Client: How does a binder grip a site where greasy aromatic rings, many on loops, sit among charged side chains? The target is a Micrococcales GCN5 family acetyltransferase, possibly one domain of it.

Target: MAEPQPHDQRLHLHPVSPDDWESHRDVRLAMLQDAPDAFWFTYADEAAYDEADWRERIEGAWLVQARDASGVLGSAGLGSHWEPERATTATLFGMYVAPQARGRGVGEALVRAVLEHARRLGKSEVVLEVTSSNTAAETLYARCGFVRSGAVHDHPRRPDLREIEMVHRL

Starting 83-residue minibinder: MSDLTDEEFEAAYEELARLLESDDDDALVEFLRRHPDPETEYELWAAYAKETGGSYGGGPGGADPEAVAALRRLQKLRRIAAQ

Computed backbone of the complex, before any changes:
Amino acid sequence: MAEPQPHDQRLHLHPVSPDDWESHRDVRLAMLQDAPDAFWFTYADEAAYDEADWRERIEGAWLVQARDASGVLGSAGLGSHWEPERATTATLFGMYVAPQARGRGVGEALVRAVLEHARRLGKSEVVLEVTSSNTAAETLYARCGFVRSGAVHDHPRRPDLREIEMVHRL
Amino acid sequence: MSDLTDEEFEAAYEELARLLESDDDDALVEFLRRHPDPETEYELWAAYAKETGGSYGGGPGGADPEAVAALRRLQKLRRIAAQ
């Protein structure tokens, strides 16, 4: 009998479809519990969503998960910019790497996948907001080529925190 | 999180939603002065955001464009209300 091959621990990127709604829900709720200050919405805001809500949200953006044989390691999303005059700008949001998956290049892989997709859509730039206390995320984004734009906004819930805009020209 | 009863929250939400759909910034400033707690303001805005979007928008945090515009307007007027 041939000996089983070691389980493949290589990272791969999985674009999220509506049929993946359970895994998206699970990673989304985990990020809201693990790093609540990094995100605009809270666990309480999203915990009561049903299957139809999750499927609709997945269809509203381009979402990608990093996975290996153990499951979902992290996720990120790309959406169109909310200002109509900035139609060629895309927004990176929902960036998360599970604690047990950190230090494996997962975050960089997710950011680069988002940037590659933005290029395929013909976008001229990607923007994001990083919470002022999240030095690790800002360092990651800088390593991937993002720079601060100079725009800063208040955090929606924490008056002591700011949201720092960063931009990557494509 | 907020000190409001369910009935008080619903009334505050209905007032905020109406004001956000208007251009009456003075009335919004007065509303914000009556609700100085940042957590209450966030909860009301988040309820508004759930009503305006059923999918991820392209805004920060994945918020719908209308929800982002509302938050930015509230943040600006909060600074005025604090004076």

Consultant: It must cover the rings while giving any buried charge a partner. All structures and binding effects here are computed, not measured.

Client: Is G62D+R72Y a predicted gain-of-affinity mutant?

Consultant: No, predicted affinity falls. Strand residue 62 gains a salt bridge to target R28, while helical residue 72 trades its salt bridge with target E129 for a hydrogen bond. Either could be responsible.

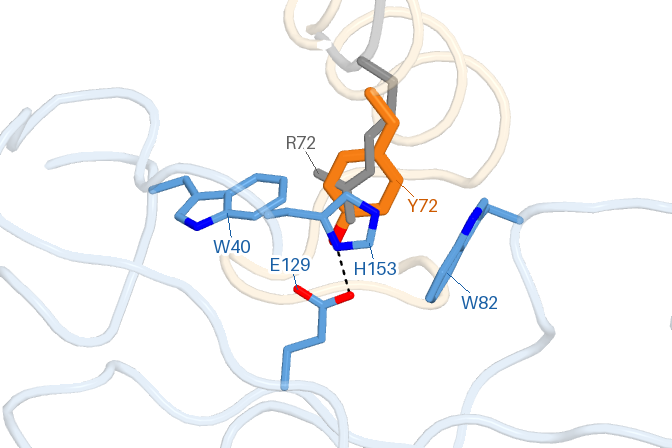
R72Y beside target W40, W82, E129 and H153, with the old side chain gray, the new orange and target residues blue. Here and below, any dashes link polar atoms that lie close in one sampled model; the text follows the consensus of the predictions, so the two can differ.

Client: What is the expected binding outcome of G58H+V68G+L71W?

Consultant: Probably greatly diminished binding, with no reliable pose. Originally, binder G58 hydrogen-bonds to target S80 and T91 through its backbone, while V68 and L71 cover target W40. Disturbing these together may be too much.

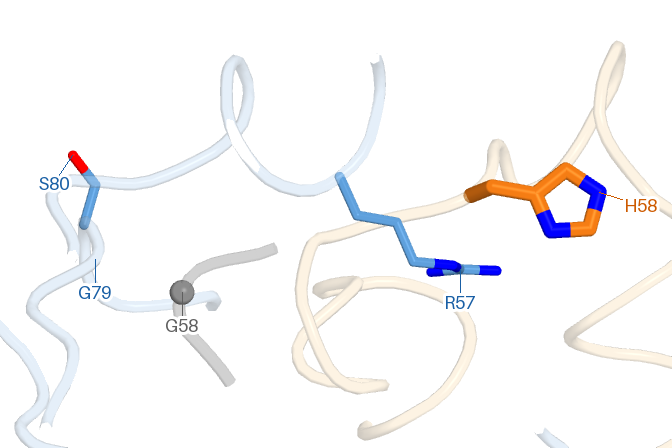
G58H laid onto the earlier pose, near target R57, G79 and S80.

Client: Can I order K50Y+R79G without worrying about a predicted binding loss?

Consultant: Yes, binding should hold steady. The binder gives up salt bridges to target D45 and D154, which suggests neither is essential, though its new tyrosine may compensate by reaching target Y49 and D53.

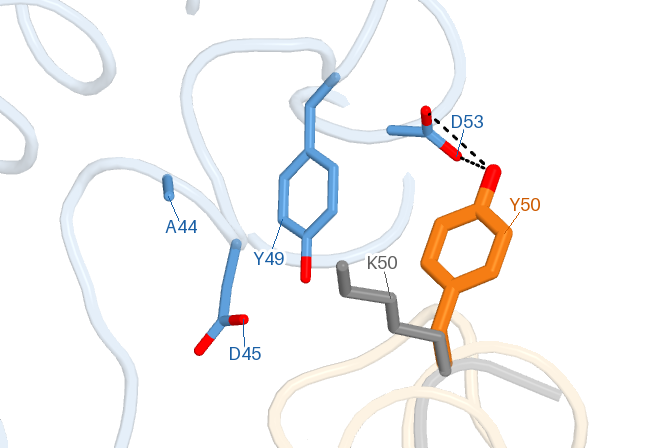
K50Y with target D45, Y49 and D53.

Client: Does Y42T+G59S+V68H raise predicted affinity?

Consultant: No, it lowers it. On the binder's third helix, Y42 hydrogen-bonds to target D45 and the W40 backbone, and the shorter threonine reaches neither. Binder H68 adds a bond to target W82, but the pose shifts, so blame is hard to assign.

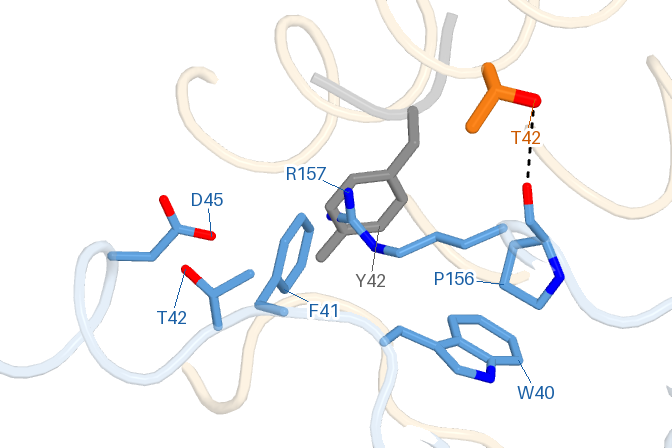
Y42T among target W40, D45, P156 and R157.

Client: What is expected of P60V+R72I?

Consultant: Probably diminished binding. Both binder positions lose target W40, and isoleucine cannot pair with target E129. Exposing the ring or stranding the acid could each cost something.

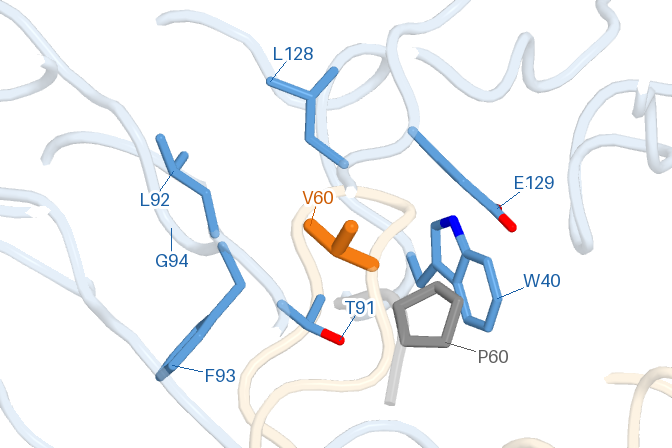
P60V near target W40, T91 and E129.

Client: Can I order E21A without an expected loss?

Consultant: Yes, predicted binding holds. Neither side chain at this first-helix position makes lasting contact with the target.

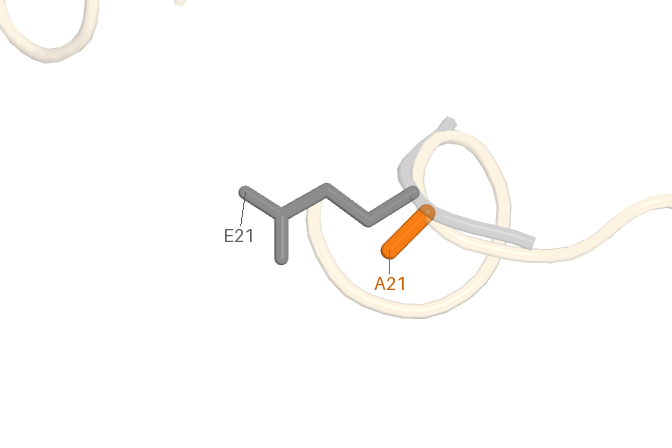
E21A, with no target residue near enough to draw.

Client: Is V68I a predicted gain?

Consultant: No, predicted affinity is about unchanged. Valine, on the binder's fourth helix, touches both target W40 and W82, whereas isoleucine keeps only W82. The extra carbon apparently buys nothing.

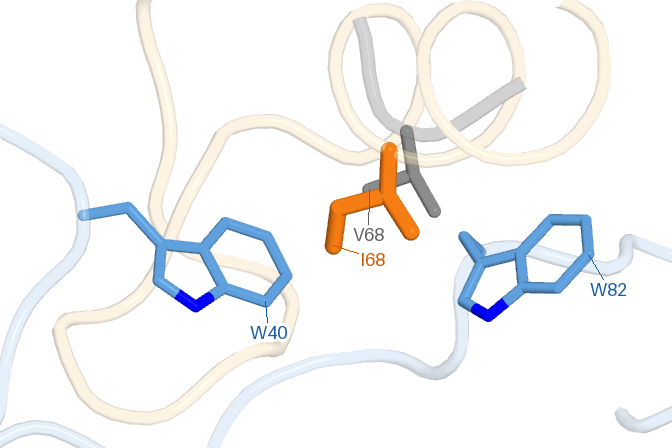
V68I with target W40 and W82.

Client: What binding outcome is expected for G62S?

Consultant: Probably diminished binding. Serine adds a hydrogen bond to target R28 and leans on F93, but binder Y42, K50 and S55 lose contacts. Aspartate here also belongs to a losing mutant, so I infer that a side chain at this position disturbs the fit.

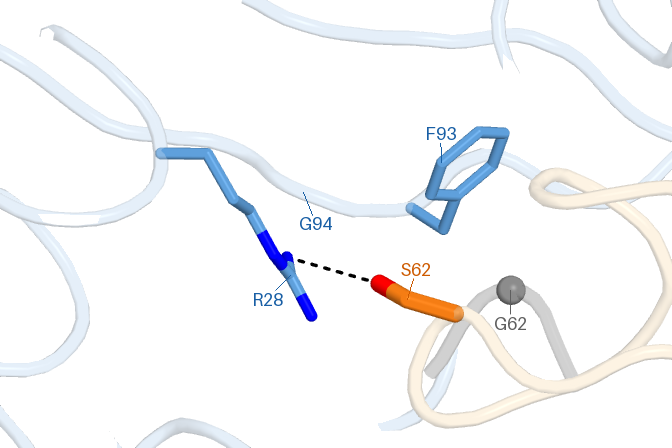
G62S beside target R28, F93 and G94.

Client: Is L71A safe to order, by the predictions?

Consultant: No, binding likely drops. Leucine spans target W40 and P156, while alanine reaches only W40, presumably leaving a hydrophobic gap.

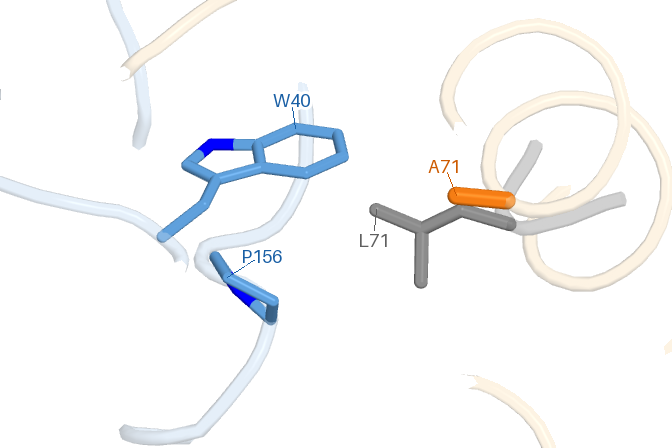
L71A with target W40 and P156.

Client: Does G58R+G61D+P65L gain predicted affinity?

Consultant: Yes, predicted affinity improves, and this becomes the running best. Where the binder's loop glycine only grazes the target, D61 forms a salt bridge with target R28 and hydrogen-bonds to the backbone of W40 and F41. A carboxylate suits both a positive charge and backbone amides. Binder R58 lies against target S80 and H81, while position 65 loses W82. The aspartate is a plausible cause, but no mutant isolates it.

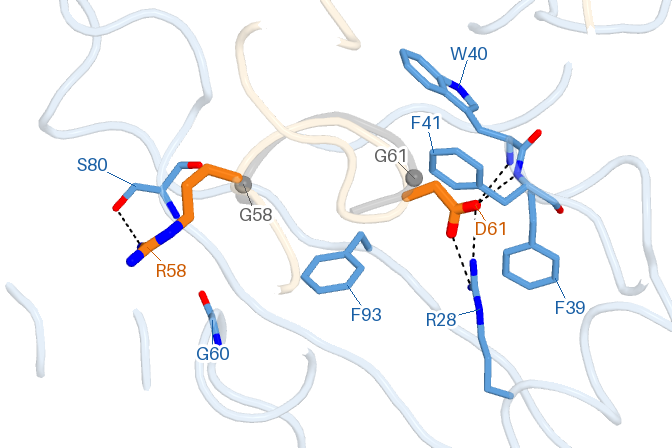
G58R and G61D among target R28, F39, W40, F41 and S80.

Client: On that running best, what is expected of P60K+R72L?

Consultant: Probably greatly diminished binding. Lysine keeps proline's neighbours, target W40 and E129, without forming a salt bridge, and leucine loses arginine's hold on both. Unpaired charges and the loss of proline's rigidity may contribute.

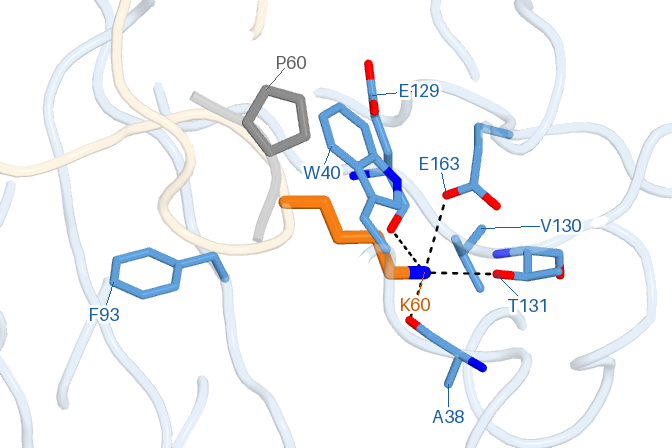
P60K near target W40, F93 and E129.

Client: Can I order S55V+R72W without a predicted loss?

Consultant: Yes, binding should hold steady. Binder loop residue 55 lets go of target E56, and the new tryptophan meets target W82 and H153 instead of W40 and E129. The E129 salt bridge therefore seems dispensable, perhaps when a large ring takes its place.

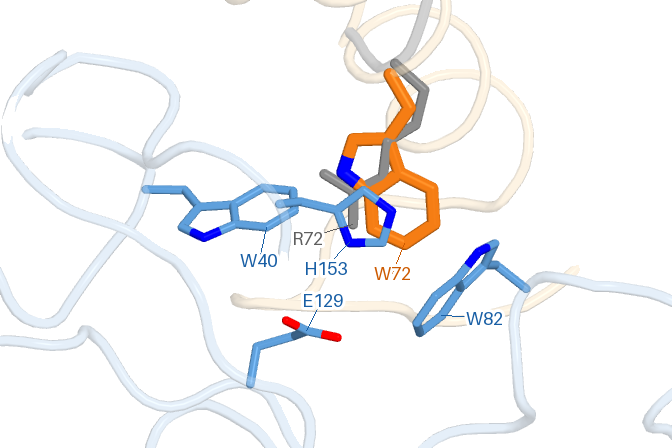
R72W with target W40, W82, E129 and H153.

Client: Is W45V+D61W+R72Q a predicted gain?

Consultant: No, predicted affinity falls sharply, and no dependable pose emerges. The replacements remove the binder's ring against target W40 and F41, along with its salt bridges to R28 and E129. Their separate costs are unknown.

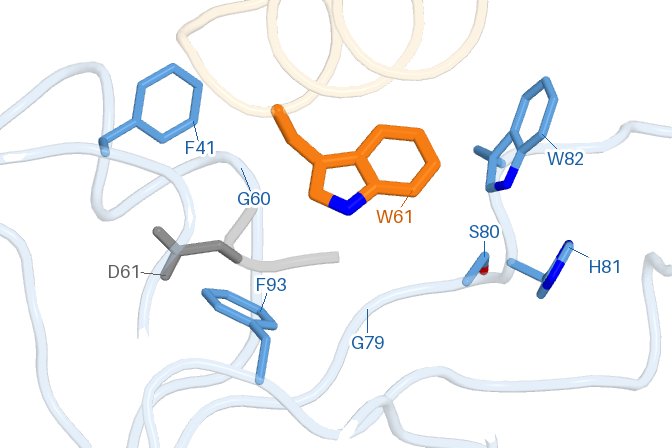
D61W laid onto the earlier pose, near target F41, W82 and F93.

Client: What is the expected binding outcome of Y56S?

Consultant: Probably improved binding, so it joins the running best. The loop tyrosine hydrogen-bonds to target H24 and touches R57 and F93, while serine makes no lasting contact. Those losses don't explain a gain. Removing the ring may let binder R58 settle, since it gains a backbone bond to target G60, despite nearing the like-charged R57.

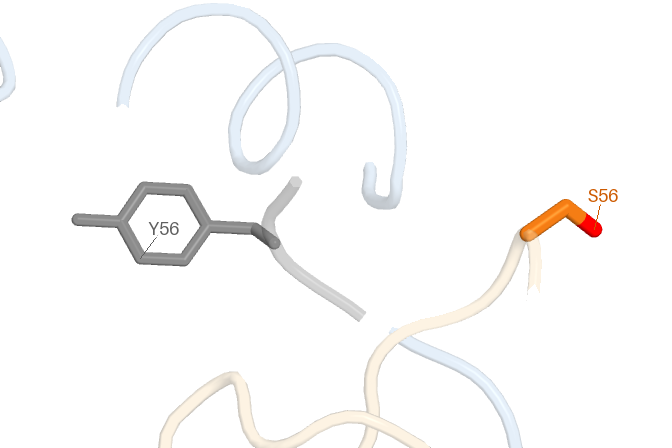
Y56S, with the old binder laid onto the new pose and no target residue near enough to draw.

Client: Can I add A46V+R72Y without an expected loss?

Consultant: Yes, binding should improve, and both enter the running best. Valine, on the third helix, reaches target F41 and D45, where alanine only brushes F41. Tyrosine keeps arginine's contacts with target W40, W82 and H153 and hydrogen-bonds to E129, a sensible match for rings beside an acid. R72Y also appears in the earlier, losing G62D mutant, so context may matter, and neither replacement earns sole credit.

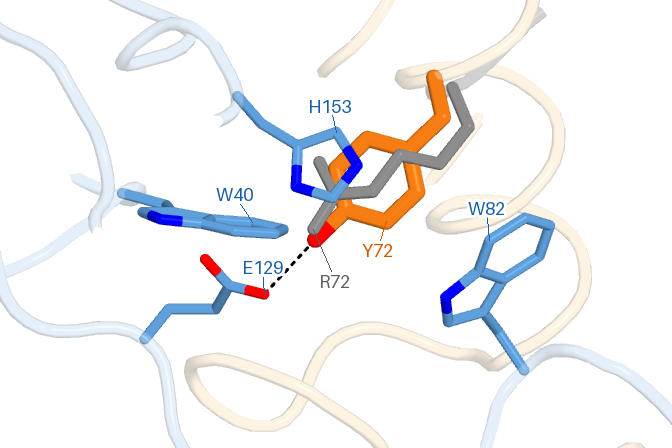
R72Y among target W40, W82, E129 and H153.

Client: Does T5S+V68I raise predicted affinity?

Consultant: No, it reduces it. Binder position 5 stays off the interface, and isoleucine again loses target W40, while binder A69 loses W82. V68I alone is neutral on the starting design, so either the new surroundings or T5S may matter.

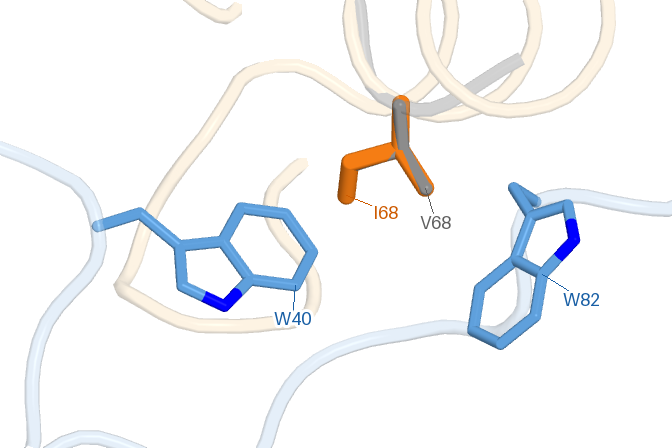
V68I beside target W40 and W82.

Client: What is expected of L65Y?

Consultant: Probably unchanged binding. In the running best, this leucine rests against target S80, H81 and W82. Tyrosine keeps W82 and exchanges the others for P84, apparently an even trade.

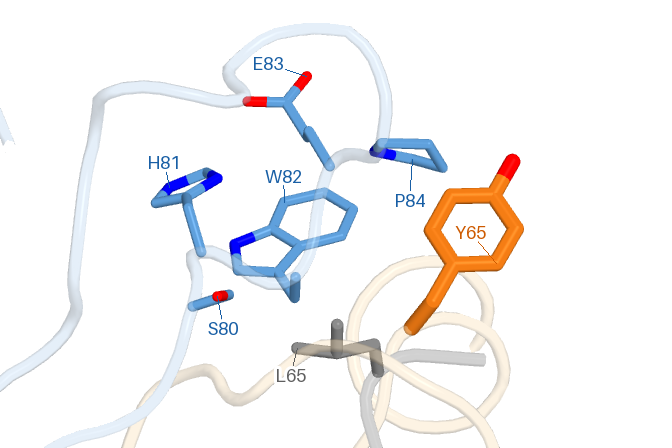
L65Y near target S80, H81, W82 and P84.

Client: Can I order Y42F+E43M without a predicted loss?

Consultant: No, binding likely drops. Phenylalanine still touches target P156 and R157 but lacks the hydroxyl that bonds to D45 and the W40 backbone. Binder position 43 has no lasting target contact either way, so the hydroxyl is the likelier cause, though it isn't isolated.

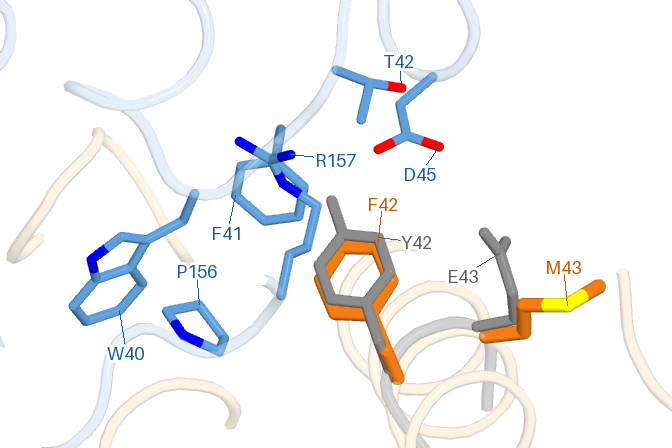
Y42F and E43M near target W40, D45, P156 and R157.

Client: Which design is best overall?

Consultant: The one carrying A46V+Y56S+G58R+G61D+P65L+R72Y. It is predicted to bind far better than the start, with a confidently modelled interface.

Final sequence: MSDLTDEEFEAAYEELARLLESDDDDALVEFLRRHPDPETEYELWVAYAKETGGSSGRGPDGADLEAVAALYRLQKLRRIAAQ

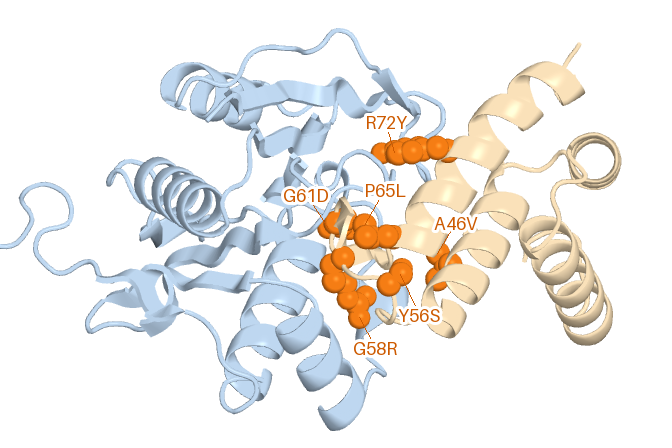
The final complex, with the target pale blue, the binder pale orange and side chains that differ from the start as orange spheres.

Client: So what does this target want from a binder?

Consultant: The predictions favor hydrophobic cover for target W40, F41 and W82, supplied by binder W45, V46, P60, V68, L71 and Y72. They also favor well-placed polar groups: aspartate at binder 61 for target R28 and the loop backbone, and tyrosine hydroxyls at 42 and 72 for target D45 and E129. Serine beats tyrosine at binder 56, while 50, 65 and 79 appear tolerant.

Avoid shrinking binder L71 or giving G62 a side chain. Be wary of replacing Y42 or P60, though that evidence comes from combined replacements. An added contact does not guarantee better predicted binding, and a lost one does not rule it out.